Engineer: The target is the YcfA-like protein from Bacillota: MLLGKWDKLIRDILSENKNLRFDDLSKALIKMGYKEYQPKSGGSHYTYRKEKCMPITLPKQQPMNKAYIELVSNAVKQYLETEG

The starting antibody Fv, numbered sequentially along each chain, is: VH: QVQLVQSGAEVKKPGASVKVSCKASGYTFINALIQWVRQAPGQGLEWMGEIYLARGSTEYTENFKDRVTMTRDTSTSTVYMELSSLRSEDTAVYYCARSDLLVAPGLAMSVWGQGTLVTVSS VL: DIQMTQSPSSLSASVGDRVTITCGASENIDDNLNWYQQKPGKAPKLLIYGADNLEDGVPSRFSGSGSGTDFTLTISSLQPEDFATYYCQNYYSIPYTFGQGTKVEIK

Modelled complex:
């Protein structure tokens, strides 16, 4: 069994670990093919867009609000069902 | 176009419970938070907690954790906040407010209900 | 919990004055700060999100600045309709605490 960084990150996100950081969620979205955008004025709000997927906006914060963890967990589930 | 309409004012005795409703109208909000904020007469704003509408998952300020319950009914687009074991210090206007998690302003409360006055008196 | 401290608690100013309100956070919140306006008997209204982003429909005389622990709301030319109480709010970590408010009175 291969235990790569990607496999561990997916498992952590799917378990909805409350210790997940902005960078963990951002890395997962980017690796799933989302493009990262900052808002026009800059700041800590990052928008992630992918064709045929709903956009996701993540703030830089610690701890991450668990709603964002749940939202990205749903995106991972969708990715694994359709592309993974 | 999203509007939040709250239930009417309530008068309660100490020790009772109150359940305030917050009905959303307009476009969908599955990926939204409803946050609850209260304001005692002549005082500032106090954040109470939130509910994520897609999952029903909640977070509460520690001071309210044992007395507050937030629930939602997705079929009616309605969120409820129930506060139990009421005290006179709970006299306040209770607001619900919506945050859209998909876009900026993110966790900022961009749409507010009109407020619900809860008066707790003997 | 992150404490948010506003200064001043109240002020009186004339129409056309430049008004500055400050908000200090007890710990670093990056730019995770919102500003709200509340008029008597009304719900709060979002003015600024993410420290310096103006909400749609808010007049350009309002601006926000700061990062880390020190934040400022500025009204460049005070108007009669700006009579209100202003609140900052942390949204870096739960609880998403508010400052105690700054009441702006028009002379």
């Amino acid at each position: 069994m291969l235990l790569g960084k990607w496999d561990k990150l997916i498992r952590d996100i799917l378990s909805e670990n409350k210790n997940l950081r902005f960078d963990d969620l951002s890395k997962a979205l980017i690796k799933m093919g989302y493009k990262e955008y900052q808002p026009k004025s800059g700041g800590s709000h990052y928008t992630y867009r992918k064709e045929k997927c709903m956009p996701i906006t993540l703030p830089k914060q610690q701890p991450m609000n668990k709603a964002y963890i749940e939202l990205v967990s749903n995106a991972v589930k969708q990715y694994l069902e359709t592309e993974g | 176009q999203v509007q939040l309409v709250q239930s009417g004012a309530e008068v309660k005795k100490p020790g009772a419970s109150v359940k305030v409703s917050c009905k959303a109208s307009g476009y969908t909000f599955i990926n939204a938070l409803i946050q609850w904020v209260r304001q005692a007469p002549g005082q500032g704003l106090e954040w109470m907690g939130e509910i994520y509408l897609a999952r029903g998952s909640t977070e509460y300020t520690e001071n309210f954790k044992d007395r507050v319950t937030m629930t939602r009914d997705t079929s009616t687009s309605t969120v409820y906040m129930e506060l139990s074991s009421l005290r006179s210090e709970d006299t306040a206007v209770y607001y619900c407010a919506r945050s859209d998690l998909l876009v900026a302003p993110g966790l900022a409360m961009s749409v507010w209900g009109q407020g619900t006055l809860v008066t707790v008196s003997s | 919990d992150i404490q948010m401290t506003q200064s001043p608690s109240s002020l009186s100013a004339s129409v056309g004055d430049r008004v500055t309100i400050t908000c200090g956070a007890s710990e670093n919140i990056d730019d995770n700060l919102n500003w709200y306006q509340q008029k008597p008997g009304k719900a709060p209204k979002l003015l600024i999100y993410g420290a310096d982003n103006l909400e749609d429909g808010v007049p350009s005389r309002f601006s926000g600045s700061g990062s880390g622990t020190d934040f400022t709301l500025t009204i460049s030319s005070l108007q009669p309709e700006d009579f209100a109480t202003y609140y900052c709010q942390n949204y870096y970590s739960i609880p998403y605490t508010f400052g105690q408010g700054t009441k702006v009175e028009i002379k």

Analyst: All structures and binding effects here are computed estimates, with no experimental test behind them.

Engineer: What happens with VL N32F and VL Y91T?

Analyst: VL N32 hydrogen-bonds to the backbone of target K60. VL Y91 packs against and hydrogen-bonds to target H45, while its backbone bonds to Q61. Predicted binding is about the same, so the starting design remains the incumbent. The threonine loses H45, but the phenylalanine covers target S44, H45, P59, K60 and Q61, so one replacement may offset the other.

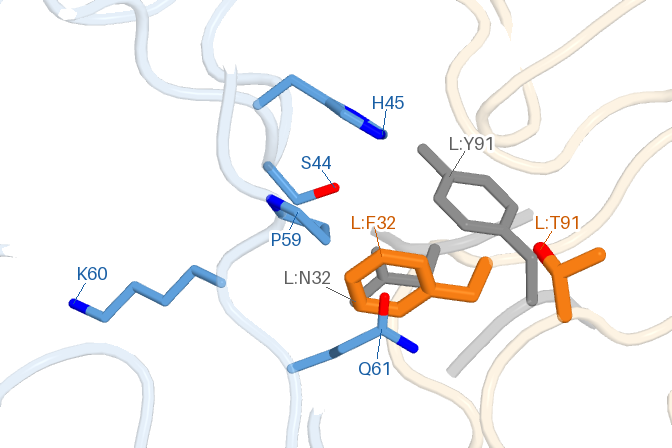
VL N32F and Y91T, with old side chains gray, new ones orange, and target S44, H45, P59, K60 and Q61 blue. Only one of the repeated predictions is pictured each time, with dashes for its possible hydrogen bonds; the text counts only contacts that most of the models share.

Engineer: How about VH Y52K with VH S57T?

Analyst: VH Y52 rests on target A67 and E70, and VH S57 hydrogen-bonds to E70. This variant is predicted to bind far worse. It has no reliable modeled pose, so lost aromatic packing on the target helix is only a possible cause.

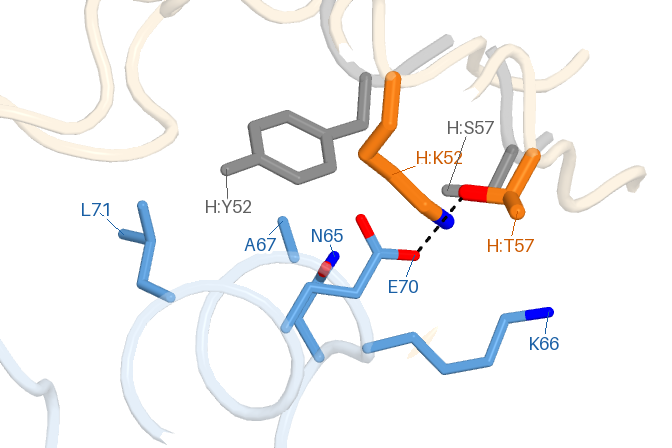
VH Y52K and S57T near target A67 and E70.

Engineer: And VH L107S with VL Y96Q?

Analyst: VH L107 packs against target N65 and Y68, and VL Y96 hydrogen-bonds to N65. The pair is predicted to weaken binding. The new contacts are uncertain, though two smaller side chains might leave N65 poorly supported.

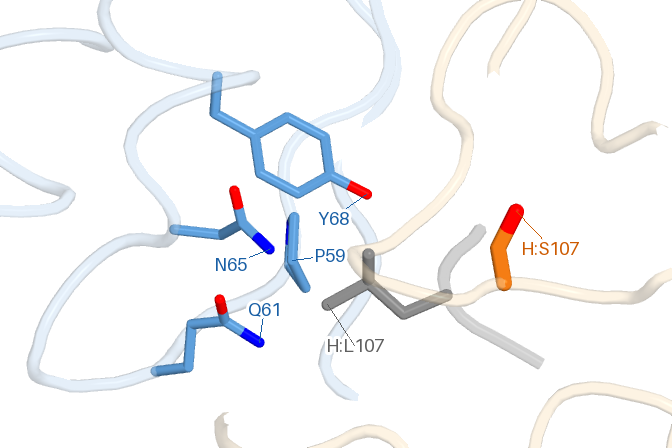
VH L107S near target P59, Q61, N65 and Y68.

Engineer: What do VH E59F and VL D31S do?

Analyst: VH E59 forms a salt bridge with target K66. VL D31 touches target G43 and hydrogen-bonds to the side chain and backbone of S44. These replacements are predicted to diminish binding sharply. No dependable structure emerges, but phenylalanine cannot balance the lysine's charge, which may contribute.

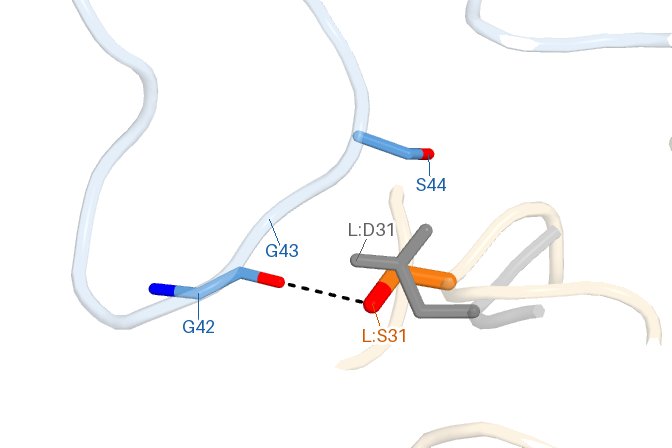
VL D31S beside target G42, G43 and S44.

Engineer: What about VH G106V with VL D31A?

Analyst: VH G106 only grazes target Y68, while VL D31 has those bonds to S44. The variant is predicted to bind far better and becomes the incumbent. The valine packs against target H45 and T57, and the alanine keeps contact with G43 and bonds to S44 through its backbone. VH L102 gains a backbone-to-backbone bond with target T57, and the VH L101 backbone gains one to Y68. Valine plausibly fills a gap and steadies CDR-H3, though neither replacement is seen alone.

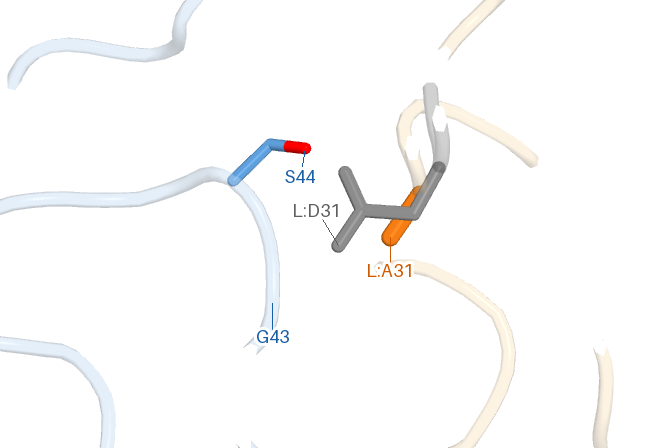
VL D31A beside target G43 and S44.

Engineer: From there, what of VH L107Y and VL D52E?

Analyst: VH L107 now lies against target P59 and Y68, and VL D52 hydrogen-bonds to target S41. Binding is predicted to weaken greatly. Tyrosine may be too bulky for the leucine's space, but the pose is too uncertain to tell.

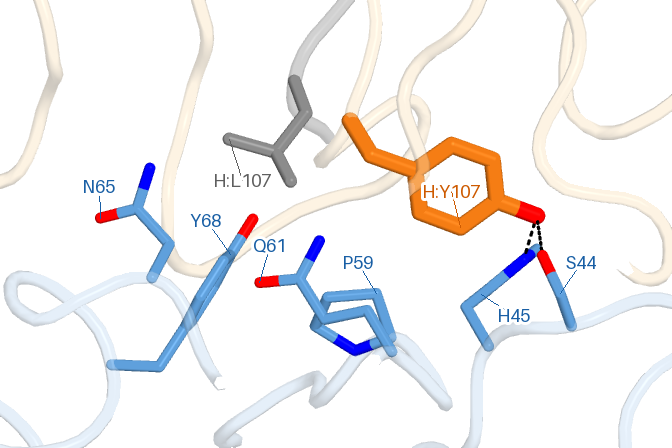
VH L107Y near target H45, P59, N65 and Y68.

Engineer: How do VH E59Q and VL Y92D fare?

Analyst: VH E59 pairs with target K66, and VL Y92 packs against target Q61 and Q62. This variant is predicted to bind much worse. The glutamine still touches K66 and bonds to target N65, but the salt bridge is gone. The aspartate hardly reaches the target, and VL A31 loses its contacts. Losing the charge pair and the ring could both matter.

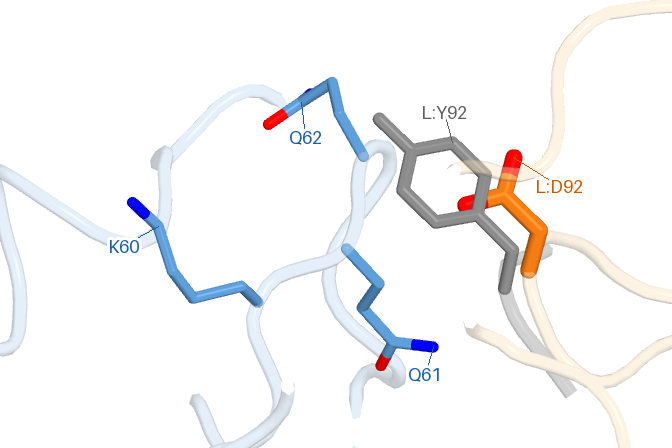
VL Y92D near target K60, Q61 and Q62.

Engineer: And VH R55T with VL I94Q?

Analyst: VH R55 forms a salt bridge with target E16, touches E70 and bonds to N74, but sits near the like charge of K77. VL I94 just brushes target N65. Predicted binding is essentially unchanged, and the incumbent stays. The threonine packs against and bonds to E70, while the glutamine remains peripheral. That bond and reduced repulsion may repay the arginine's lost interactions.

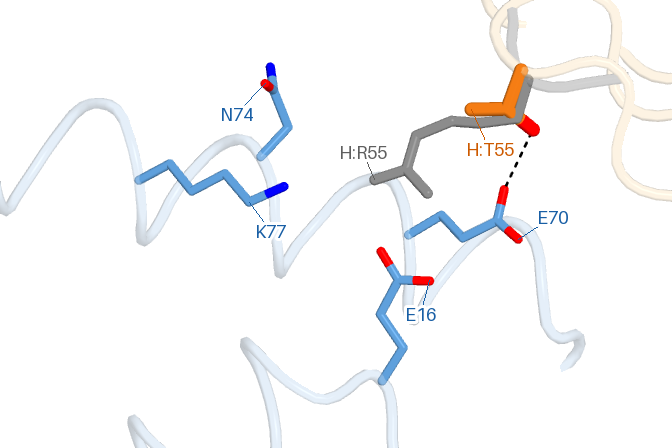
VH R55T among target E16, E70, N74 and K77.

Engineer: What comes of VL D30E and VL Y96K?

Analyst: VL D30 lightly touches target S44 and K60, and VL Y96 hydrogen-bonds to target Q61 and N65. The pair is predicted to diminish binding. The glutamate stays marginal, and the lysine makes neither of the tyrosine's bonds. Their loss seems the likelier cause, even though VL N32 picks up a bond to Q61.

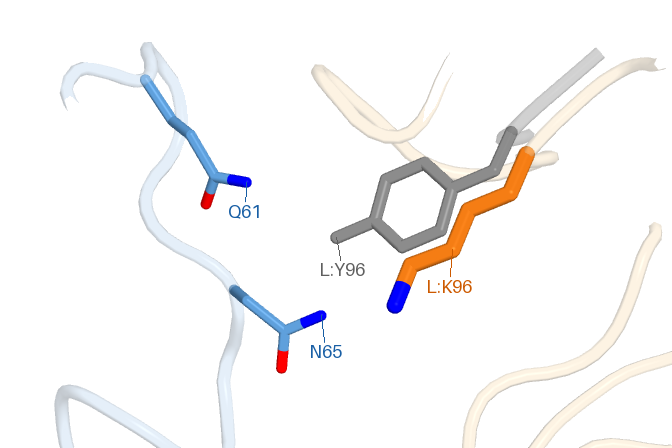
VL Y96K near target Q61 and N65.

Engineer: What about VH V106G with VL N32F?

Analyst: VH V106 sits on target H45 and T57, and VL N32 bonds to the target K60 backbone. The variant is predicted to bind far worse. The phenylalanine packs against target S44 and P59 through Q61, but the glycine makes little contact, and the backbone bonds that VH L101 and L102 gained earlier disappear. Since VL N32F also appears in a neutral variant, this suggests that the valine supports CDR-H3.

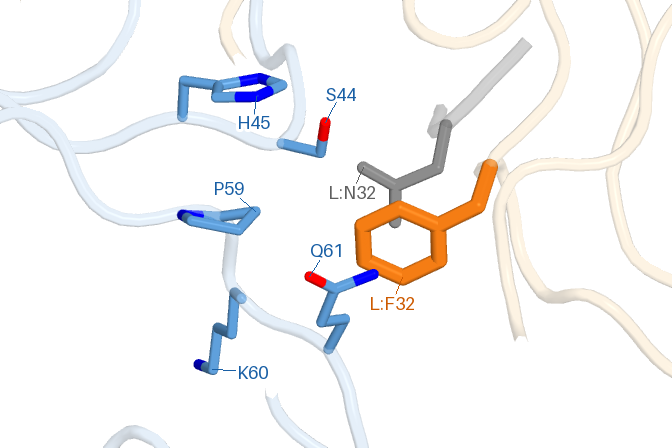
VL N32F near target S44, P59, K60 and Q61.

Engineer: And VH A104E with VL A31D?

Analyst: VH A104 has no stable target contact, while VL A31 touches target G43 and bonds to S44 through its backbone. Together the replacements are predicted to boost binding, and both enter the incumbent. The glutamate hydrogen-bonds to target H45 and packs against it and T57, although VH V106 loses H45. The restored aspartate again bonds to the side chain and backbone of S44. Either polar gain could explain the result, and VL A31 now looks unnecessary for the earlier improvement.

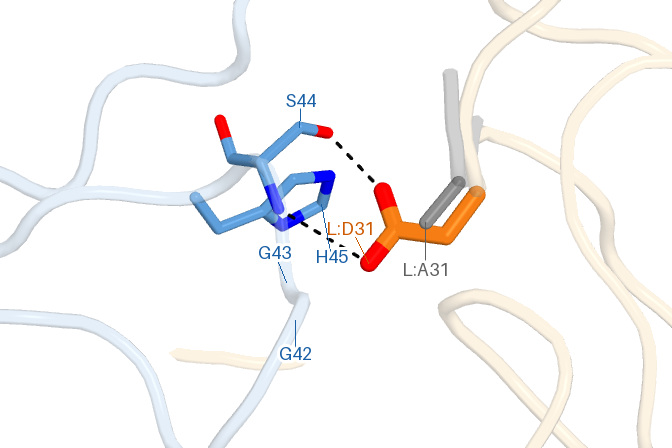
VL A31D beside target G43, S44 and H45.

Engineer: What do VH L102F and VL N32Y do?

Analyst: VH L102 nestles against target M54, I56 and L71 and pairs its backbone with T57. VL N32 bonds to target H45 and the K60 backbone. The replacements are predicted to weaken binding severely. The phenylalanine keeps only L71, and VH E104 and V106 also lose T57. The tyrosine packs against target S44, P59 and K60 and bonds to the S44 and K60 backbones. A ring at VH 102 may pry CDR-H3 off the target strand.

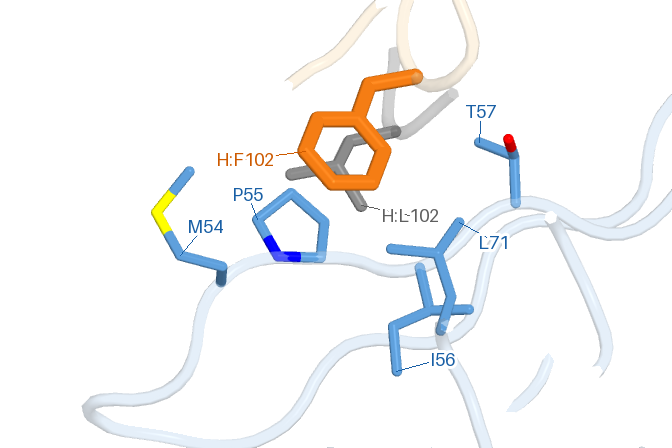
VH L102F near target M54, I56, T57 and L71.

Engineer: How about VH F29S, N31D and V103I, together with VL N32Q?

Analyst: VH F29 has no lasting target contact, VH N31 grazes target L71, and VH V103 grazes target P55 and T57. VL N32 bonds to target H45 and the K60 backbone. This set is predicted to strengthen binding and becomes the incumbent. The serine still makes no steady contact, but the aspartate packs against L71 and the isoleucine against P55. The glutamine keeps the K60 bond and trades H45 for target S44 and Q61. Longer reach at VH 103 and VL 32 may help, but the contributions cannot be separated.

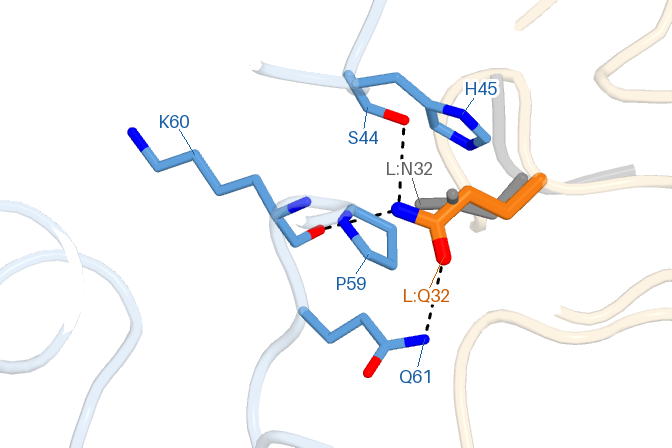
VL N32Q near target S44, H45, K60 and Q61.

Engineer: What happens with VH L107A and VL D30Y?

Analyst: VH L107 packs against target Y68, and VL D30 now rests on target S44. Binding is predicted to diminish greatly. Both new residues scarcely touch those partners, and CDR-H3 loses backbone bonds to target Y68 and T57. The leucine's bulk may help hold that loop in place.

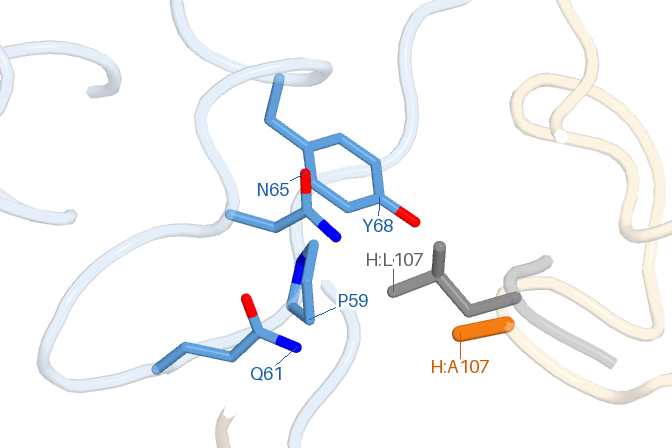
VH L107A near target P59, Q61, N65 and Y68.

Engineer: And VL D52H with VL Y91R?

Analyst: VL D52 now has no steady contact. VL Y91 packs against and bonds to target H45, with its backbone bonded to Q61. The variant is predicted to bind much worse. The histidine reaches target S41 and G42, and the arginine keeps H45 but loses Q61. VL Q32 also shifts to H45, giving up target K60 and Q61. That disturbed network may outweigh the added contacts.

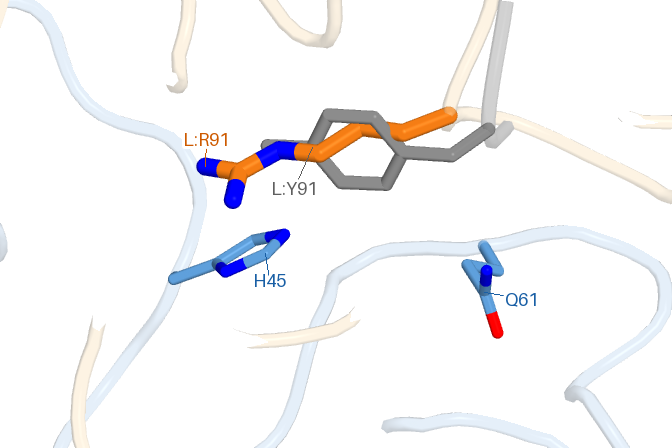
VL Y91R near target H45 and Q61.

Engineer: Which design is best overall?

Analyst: The incumbent with VH F29S, N31D, V103I, A104E and G106V plus VL N32Q is predicted to bind far better than the start: VH: QVQLVQSGAEVKKPGASVKVSCKASGYTSIDALIQWVRQAPGQGLEWMGEIYLARGSTEYTENFKDRVTMTRDTSTSTVYMELSSLRSEDTAVYYCARSDLLIEPVLAMSVWGQGTLVTVSS VL: DIQMTQSPSSLSASVGDRVTITCGASENIDDQLNWYQQKPGKAPKLLIYGADNLEDGVPSRFSGSGSGTDFTLTISSLQPEDFATYYCQNYYSIPYTFGQGTKVEIK

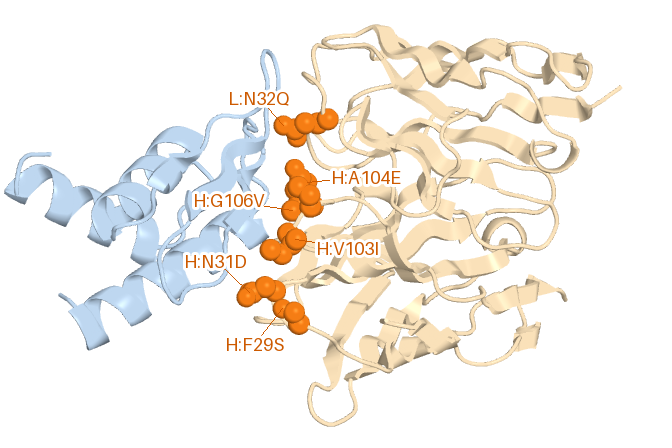
The final complex, with the target pale blue, the binder pale orange and side chains that differ from the start as orange spheres.

Engineer: What does this target want from a binder?

Analyst: Because the replacements come in groups, each position's role is inferred. The predictions favor a CDR-H3 fitted against the target's T57 strand and the helix bearing Y68 and L71. That means leucines at VH 101, 102 and 107, branched aliphatic residues at VH 103 and 106, and glutamate at VH 104 facing target H45. Along the helix, they favor aromatic VH Y52 on target A67 and E70, and acidic VH E59 opposite K66.

On VL, they favor hydrogen-bonding D31 and Q32 at target S44, and tyrosines at VL 91, 92 and 96 around target H45, Q61 and N65. VH 55 and VL 94 appear more tolerant, as does threonine at VL 91 when paired with VL F32. The predictions argue against rings at VH 102 or 107, shrinking VH 106 or 107, removing the VH 59 charge, and swapping the interface tyrosines for charged residues.